Designing a minibinder against a RelE/ParE family toxin

The target was a type II toxin-antitoxin system RelE/ParE family toxin from Bacillota.

Target sequence: MEYEKYKVIISEKAKNMLASNIAFIAKVSADAATKQKKAVIDGIRSLEQMPKRYPFFNEEYIPPNKYRKMFIKKWYLILYQIQEDVVYVDYILDYRKDYQWLDK

Starting binder sequence: SEEERERRRLLKGFLAGFQEYVKEKLQEAKGDPRLAKKYNEDYFEDLFDDLFEMLQDAVPALKDVRFTRAQRRRIVSEFMAQQ

Computed backbone of the complex, before any changes:
Amino acid sequence: MEYEKYKVIISEKAKNMLASNIAFIAKVSADAATKQKKAVIDGIRSLEQMPKRYPFFNEEYIPPNKYRKMFIKKWYLILYQIQEDVVYVDYILDYRKDYQWLDK
Amino acid sequence: SEEERERRRLLKGFLAGFQEYVKEKLQEAKGDPRLAKKYNEDYFEDLFDDLFEMLQDAVPALKDVRFTRAQRRRIVSEFMAQQ
């Protein structure tokens, strides 16, 4: 079933990942960190519409067809699932970092 | 100029913060061979590039500031050698 608007829920785990990813920038410039955080959150909110438009994230470390992927900026990888009219954002990853921990 | 002073302040802050980050990670690695392998020079060079680009994206005063690959490698090498 396709819905006109989805509810987007960001897990506490994903929120903590975002906080960790911008923590260094926040030490250098709080204003820069705020702008970066806003850009990521706004990108995630876009999943309120047509969240099925992005492809599945099929890596050997991840169960197939479990997560869809969306990139925000050059380096944020968003992994999310859709259940009914709800989008669950489970991970906010730095694309250029090692994420093999996902399979452990 | 005011913009130039702000640029210098941000660059000093970035380099100092990055130096502290390298110190923290290498201290963690002293008790863990897996981390010692992970936190090598290539790792920190990539991290430097990522973190600086993130800062540049958020701060217009830095948009034209560039580190060459040689400069980045030299900075990382110096910070790692201090540990």

Every structure and every effect on binding described here was computed, and none was measured in an experiment.

Candidate 1 was K12E, a charge reversal in the binder's first helix, where the lysine had no steady contact with the target. It probably left the binder holding the target less tightly. The glutamate found no lasting partner either, while binder D57 stopped resting against target K73. The contacts did not explain that distant effect.

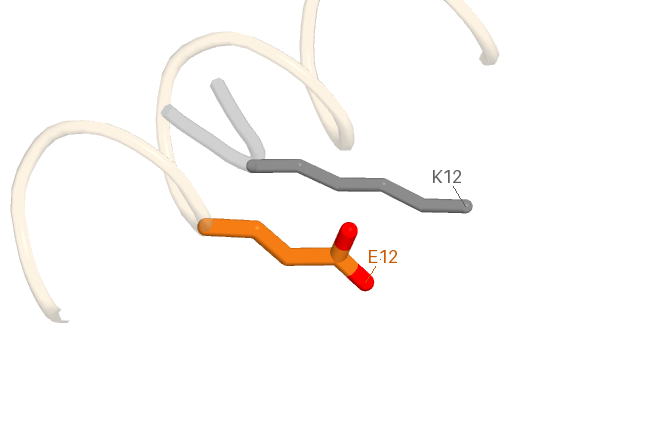
The K12E site, with no target residue near enough to draw; close-ups show the old side chain in gray, the new one in orange and target residues in blue. Throughout, dashed lines are the polar contacts of just the one model drawn; the discussion ignores those that don't recur across predictions.

Candidate 2 was D57E, in the binder's third helix. The aspartate lay against target K73 and W75 and formed a salt bridge with K73. The mutation was a predicted loss for binding. The complex could not be modelled with confidence, so no new contacts could be read. Since the charge was unchanged, the extra methylene may have put the carboxylate in a less useful place.

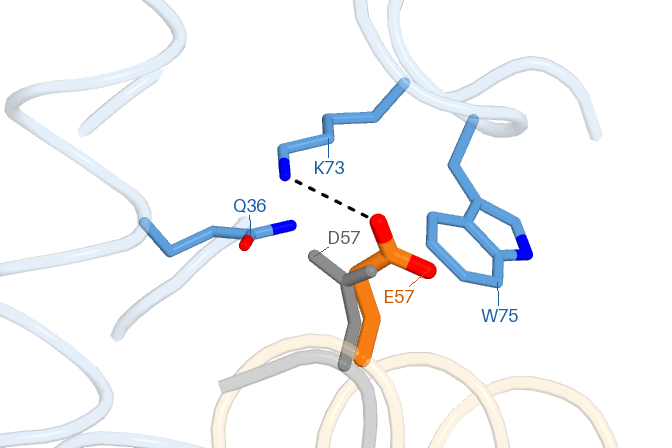
D57E with target Q36, K73 and W75.

Candidate 3 was M54F, also in the third helix, where the methionine nestled against target I25 and W75. This variant was expected to bind far more weakly than the incumbent, the best design so far. Its placement on the target was uncertain. A flexible methionine can bend to fit a hydrophobic surface, and a rigid ring perhaps could not.

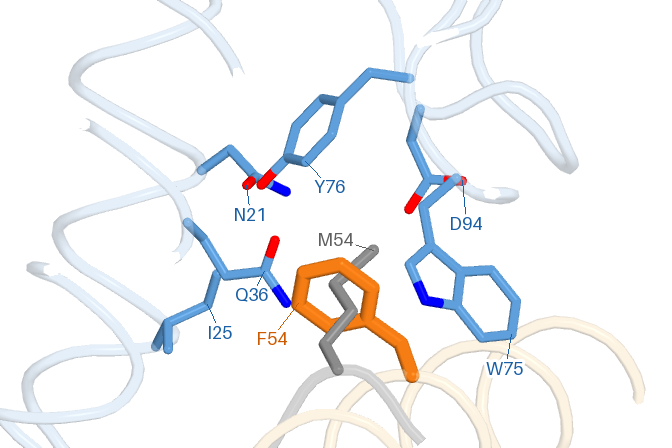
M54F with target N21, I25, Q36, W75, Y76 and D94.

Candidate 4 was L55A, which trimmed the neighboring leucine, a residue that sat on target I25 and V28. In silico, it raised affinity, and the variant became the incumbent. The alanine only grazed target S29 and A32, and binder D57 lost its packing against target K73 and W75. Elsewhere, binder M54 now reached target Q36, and binder A58 reached target D31 and K35. A smaller side chain may have let the helix settle better against the target.

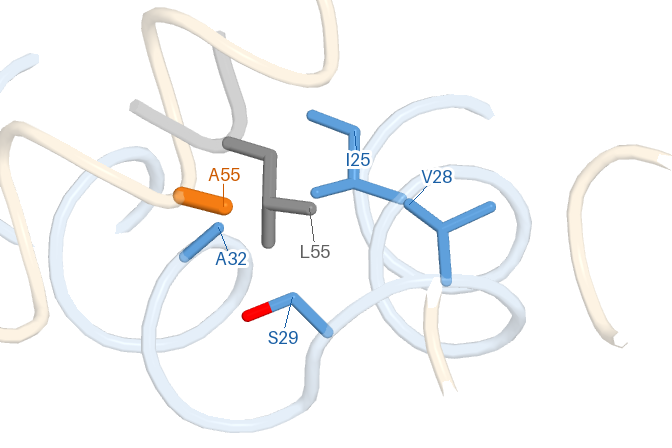
L55A with target I25, V28, S29 and A32.

Candidate 5 was A55E, replacing that new alanine and its light touch on target S29 and A32. Carrying it, the design was probably a weaker binder than the incumbent. The glutamate did form a hydrogen bond to target S29, but that apparently could not pay for crowding a charged group into this spot. With leucine and glutamate both behind alanine, the position seemed to favor a small residue.

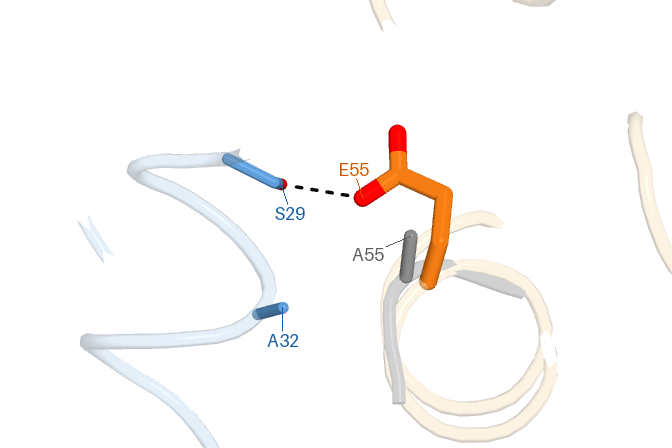
A55E with target S29 and A32.

Candidate 6 was F14R, in the first helix, where the phenylalanine leaned on target V28. It probably loosened the binder's grip a great deal. No reliable arrangement of the complex emerged. Arginine is a poor partner for a valine, and removing the ring may also have disturbed the binder's own core.

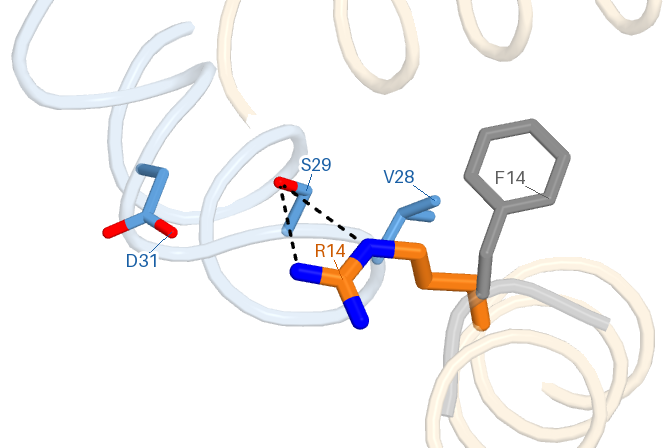
F14R with target V28, S29 and D31.

Candidate 7 was M54F again, now on the L55A background, where the methionine touched target I25, Q36 and W75. The mutation was a computed loss for binding. This time the ring could be placed: it kept target I25 and W75 and added N21 and F24, but left Q36, while binder V59 picked up target V28. A broader spread of contacts was not enough, which again suggested that methionine's shape suited the site better.

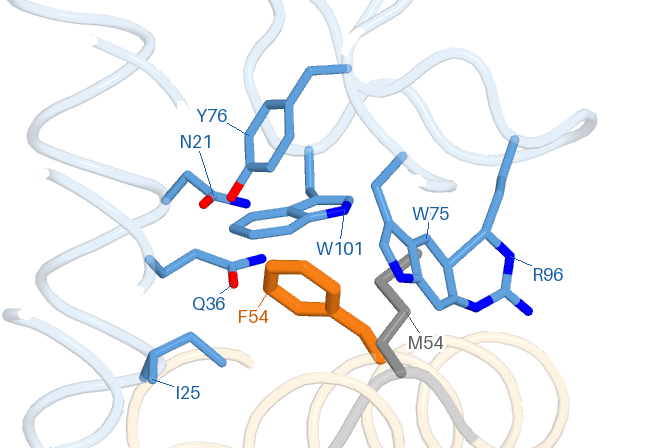
M54F with target N21, I25, Q36, W75, Y76, R96 and W101, the old binder laid onto the new pose.

Candidate 8 was A58S, at the end of the third helix, where the alanine fitted against D31, A32 and K35 on the target's helix. The variant was predicted to bind much more weakly than the incumbent. The model gave no dependable pose. A hydroxyl is costly to bury without a partner, and serine also supports a helix less well than alanine, so either effect could have contributed.

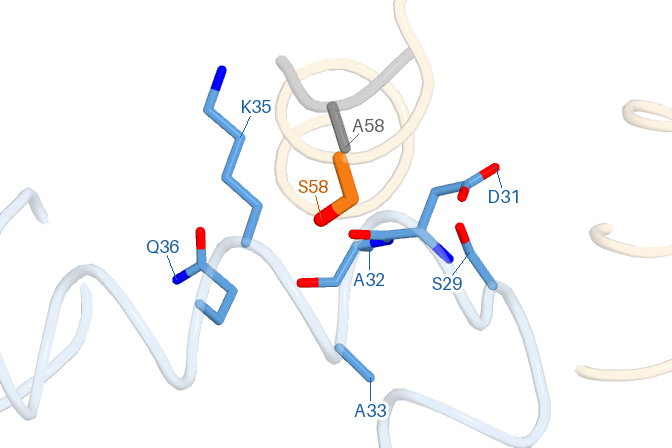
A58S with target S29, D31, A32, A33, K35 and Q36, the variant laid onto the earlier design's pose.

Candidate 9 was M54A, which cut back the side chain spanning target I25, Q36 and W75. In silico, affinity fell sharply. The binder could not be positioned with any certainty. Alanine presumably left the hydrophobic patch unfilled. Taken with the phenylalanine results, this pointed to a need for both reach and flexibility.

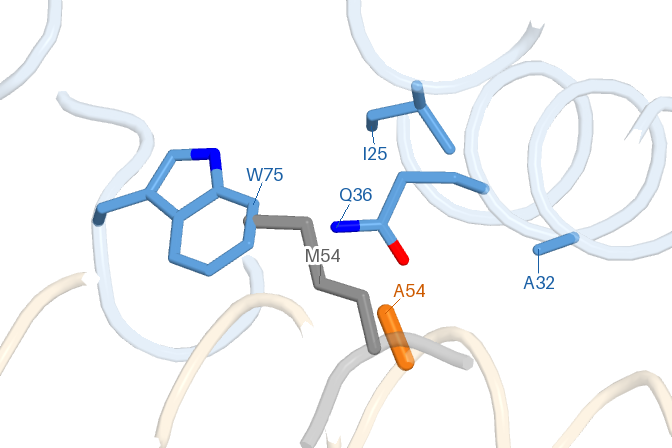
M54A with target I25, A32, Q36 and W75.

Candidate 10 was E53G. This third-helix glutamate ran along target K74 and W75 and paired its charge with K74. Carrying glycine there, the design was probably a far weaker binder than the incumbent. Its docking was too uncertain to yield contacts. Glycine removes the packing and the charge together and tends to destabilize a helix, so this candidate alone could not say which mattered.

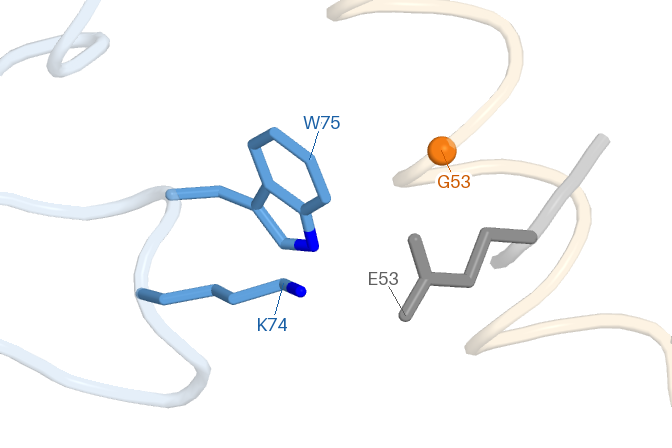
E53G with target K74 and W75.

Candidate 11 was A58G, removing the methyl group that met target D31, A32 and K35. It probably left the binder attached much less tightly. The binder shifted on the target, and the glycine made no stable contact. The methyl likely served as a small anchor that helped hold the helix in place.

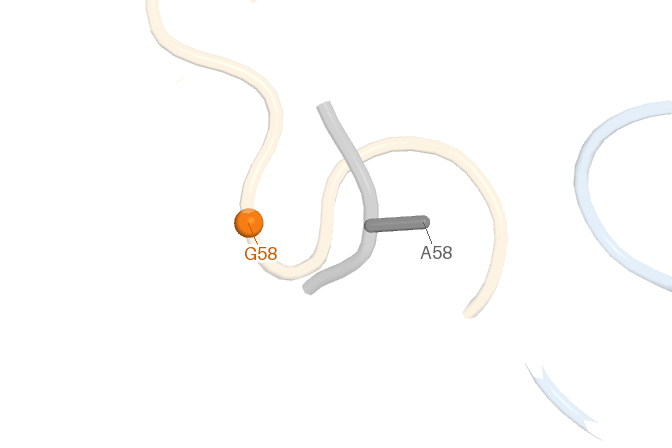
A58G, with the old binder laid onto the new pose and no target residue near enough to draw.

Candidate 12 was V59K, in the loop just after the third helix, where the valine rested on target D31. The mutation was a predicted gain for binding and joined L55A in the incumbent. The lysine kept the packing against target D31 and added a salt bridge to it. The likely benefit was that an acidic group now faced a complementary charge instead of a greasy side chain.

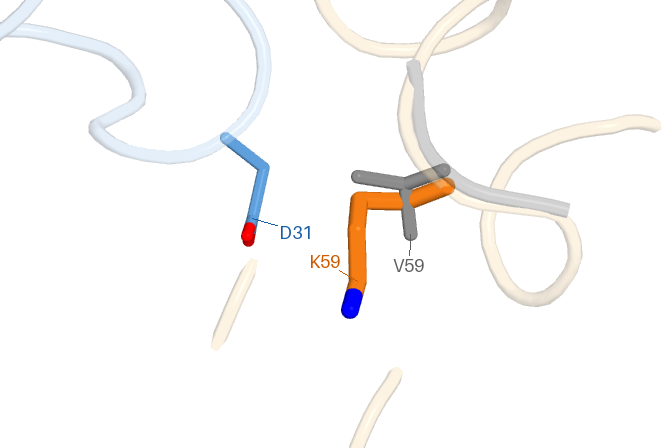
V59K with target D31.

Candidate 13 was A58V, enlarging an alanine that in the new incumbent touched target D31 and A32. The variant was expected to bind far more weakly than the incumbent. Valine touched both and target K35 too, but binder D57 lost its backbone hydrogen bond and packing with target K35, along with its salt bridge to target K73. The branched side chain may have wedged the helix away. Serine, glycine and valine had all fared much worse, suggesting a site closely matched to alanine.

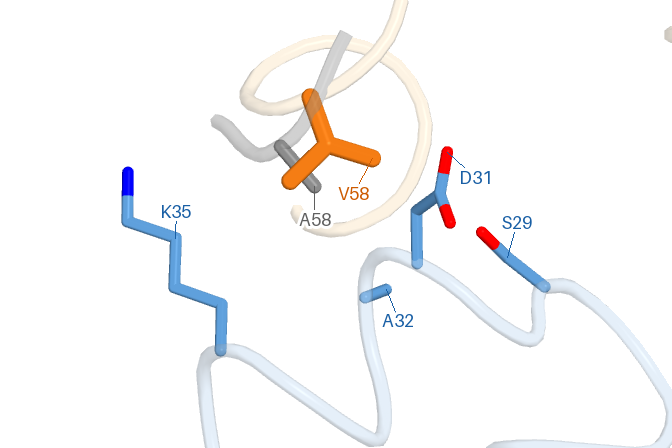
A58V with target S29, D31, A32 and K35.

Candidate 14 was Y21I, in the first helix, where the tyrosine lay against target F24. In silico, it increased affinity, and it was carried forward with L55A and V59K. Isoleucine kept target F24 and also met K27. In addition, binder K25 came to rest on target F24, and binder L51 on target I25. The more compact hydrophobic side chain may have allowed both helices to close in around this patch.

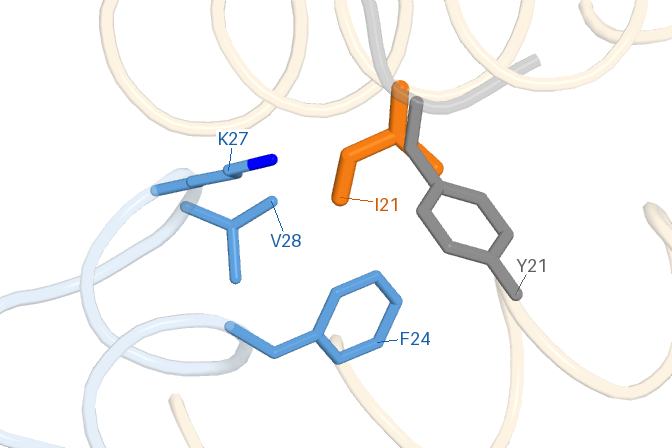
Y21I with target F24, K27 and V28.

Candidate 15 was E53Q, which neutralized the glutamate that lay along target K74 and W75 and formed a salt bridge with K74. Carrying it, the design probably bound about as well as the incumbent, which stayed in place. Glutamine kept target W75 but lost K74, while binder D50 gained a hydrogen bond to target W75. The salt bridge thus seemed replaceable, and the earlier glycine result more likely reflected lost packing or helix stability.

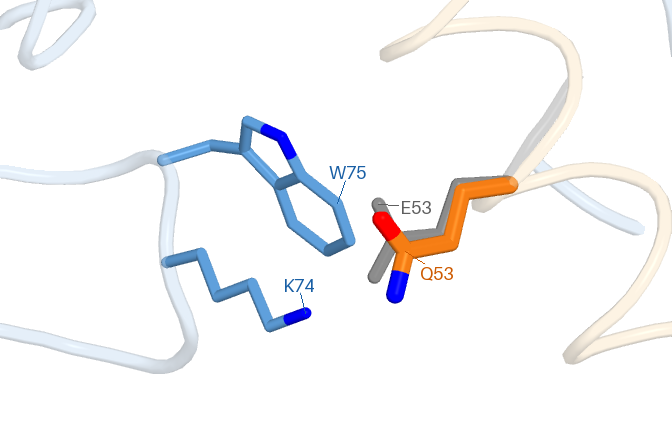
E53Q with target K74 and W75.

Candidate 16 was D50E, lengthening a third-helix aspartate that touched target W75 and formed a salt bridge with target R96. It probably left binding about as tight as before, and the incumbent was retained. The glutamate lay against target W75 and R96, but without the salt bridge and close to the like charge of target D94. The added packing may have offset the poorer electrostatics.

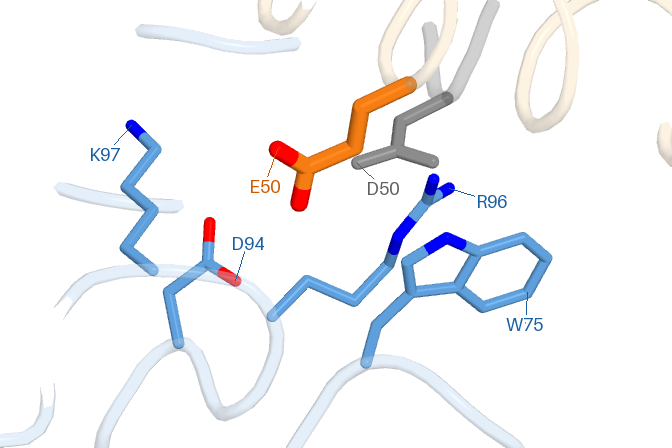
D50E with target W75, D94, R96 and K97.

The best design overall was Y21I+L55A+V59K. It was predicted to bind far better than the starting binder, and its interface was modelled with confidence.

Final binder sequence: SEEERERRRLLKGFLAGFQEIVKEKLQEAKGDPRLAKKYNEDYFEDLFDDLFEMAQDAKPALKDVRFTRAQRRRIVSEFMAQQ

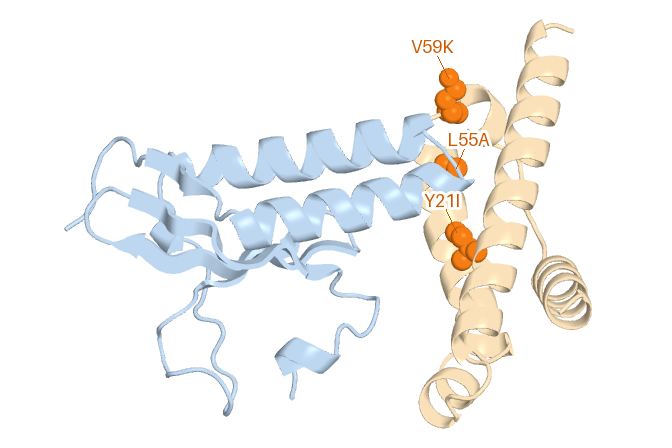
The whole final complex, with the target in pale blue, the binder in pale orange and the side chains that differ from the start as orange spheres.

What did this target want from a binder? The predictions favored hydrophobic cover for target F24, I25 and V28, supplied by binder F14, I21, L47, L51 and M54, although L47 and L51 were never varied. Isoleucine was preferred to tyrosine at binder position 21, and flexible methionine to either phenylalanine or alanine at 54, where it also reached target Q36 and W75. Near target A32, the binder did best with alanine at both 55 and 58.

Around that center, the modelled charges were complementary. Binder K59 paired with target D31, and binder E24, which was not varied, with target K27. Binder D57 paired with target K35 and K73, and the shorter acid was preferred there. Binder positions 50 and 53 were more forgiving, accepting glutamate and glutamine respectively, each still packed against target W75.

The predictions argued against bulk at binder position 55, any of the tested replacements for A58, glycine at 53, arginine at 14 and glutamate at 12, despite that position's distance from the target. Overall, they favored a close fit of shape and charge over simply adding contacts.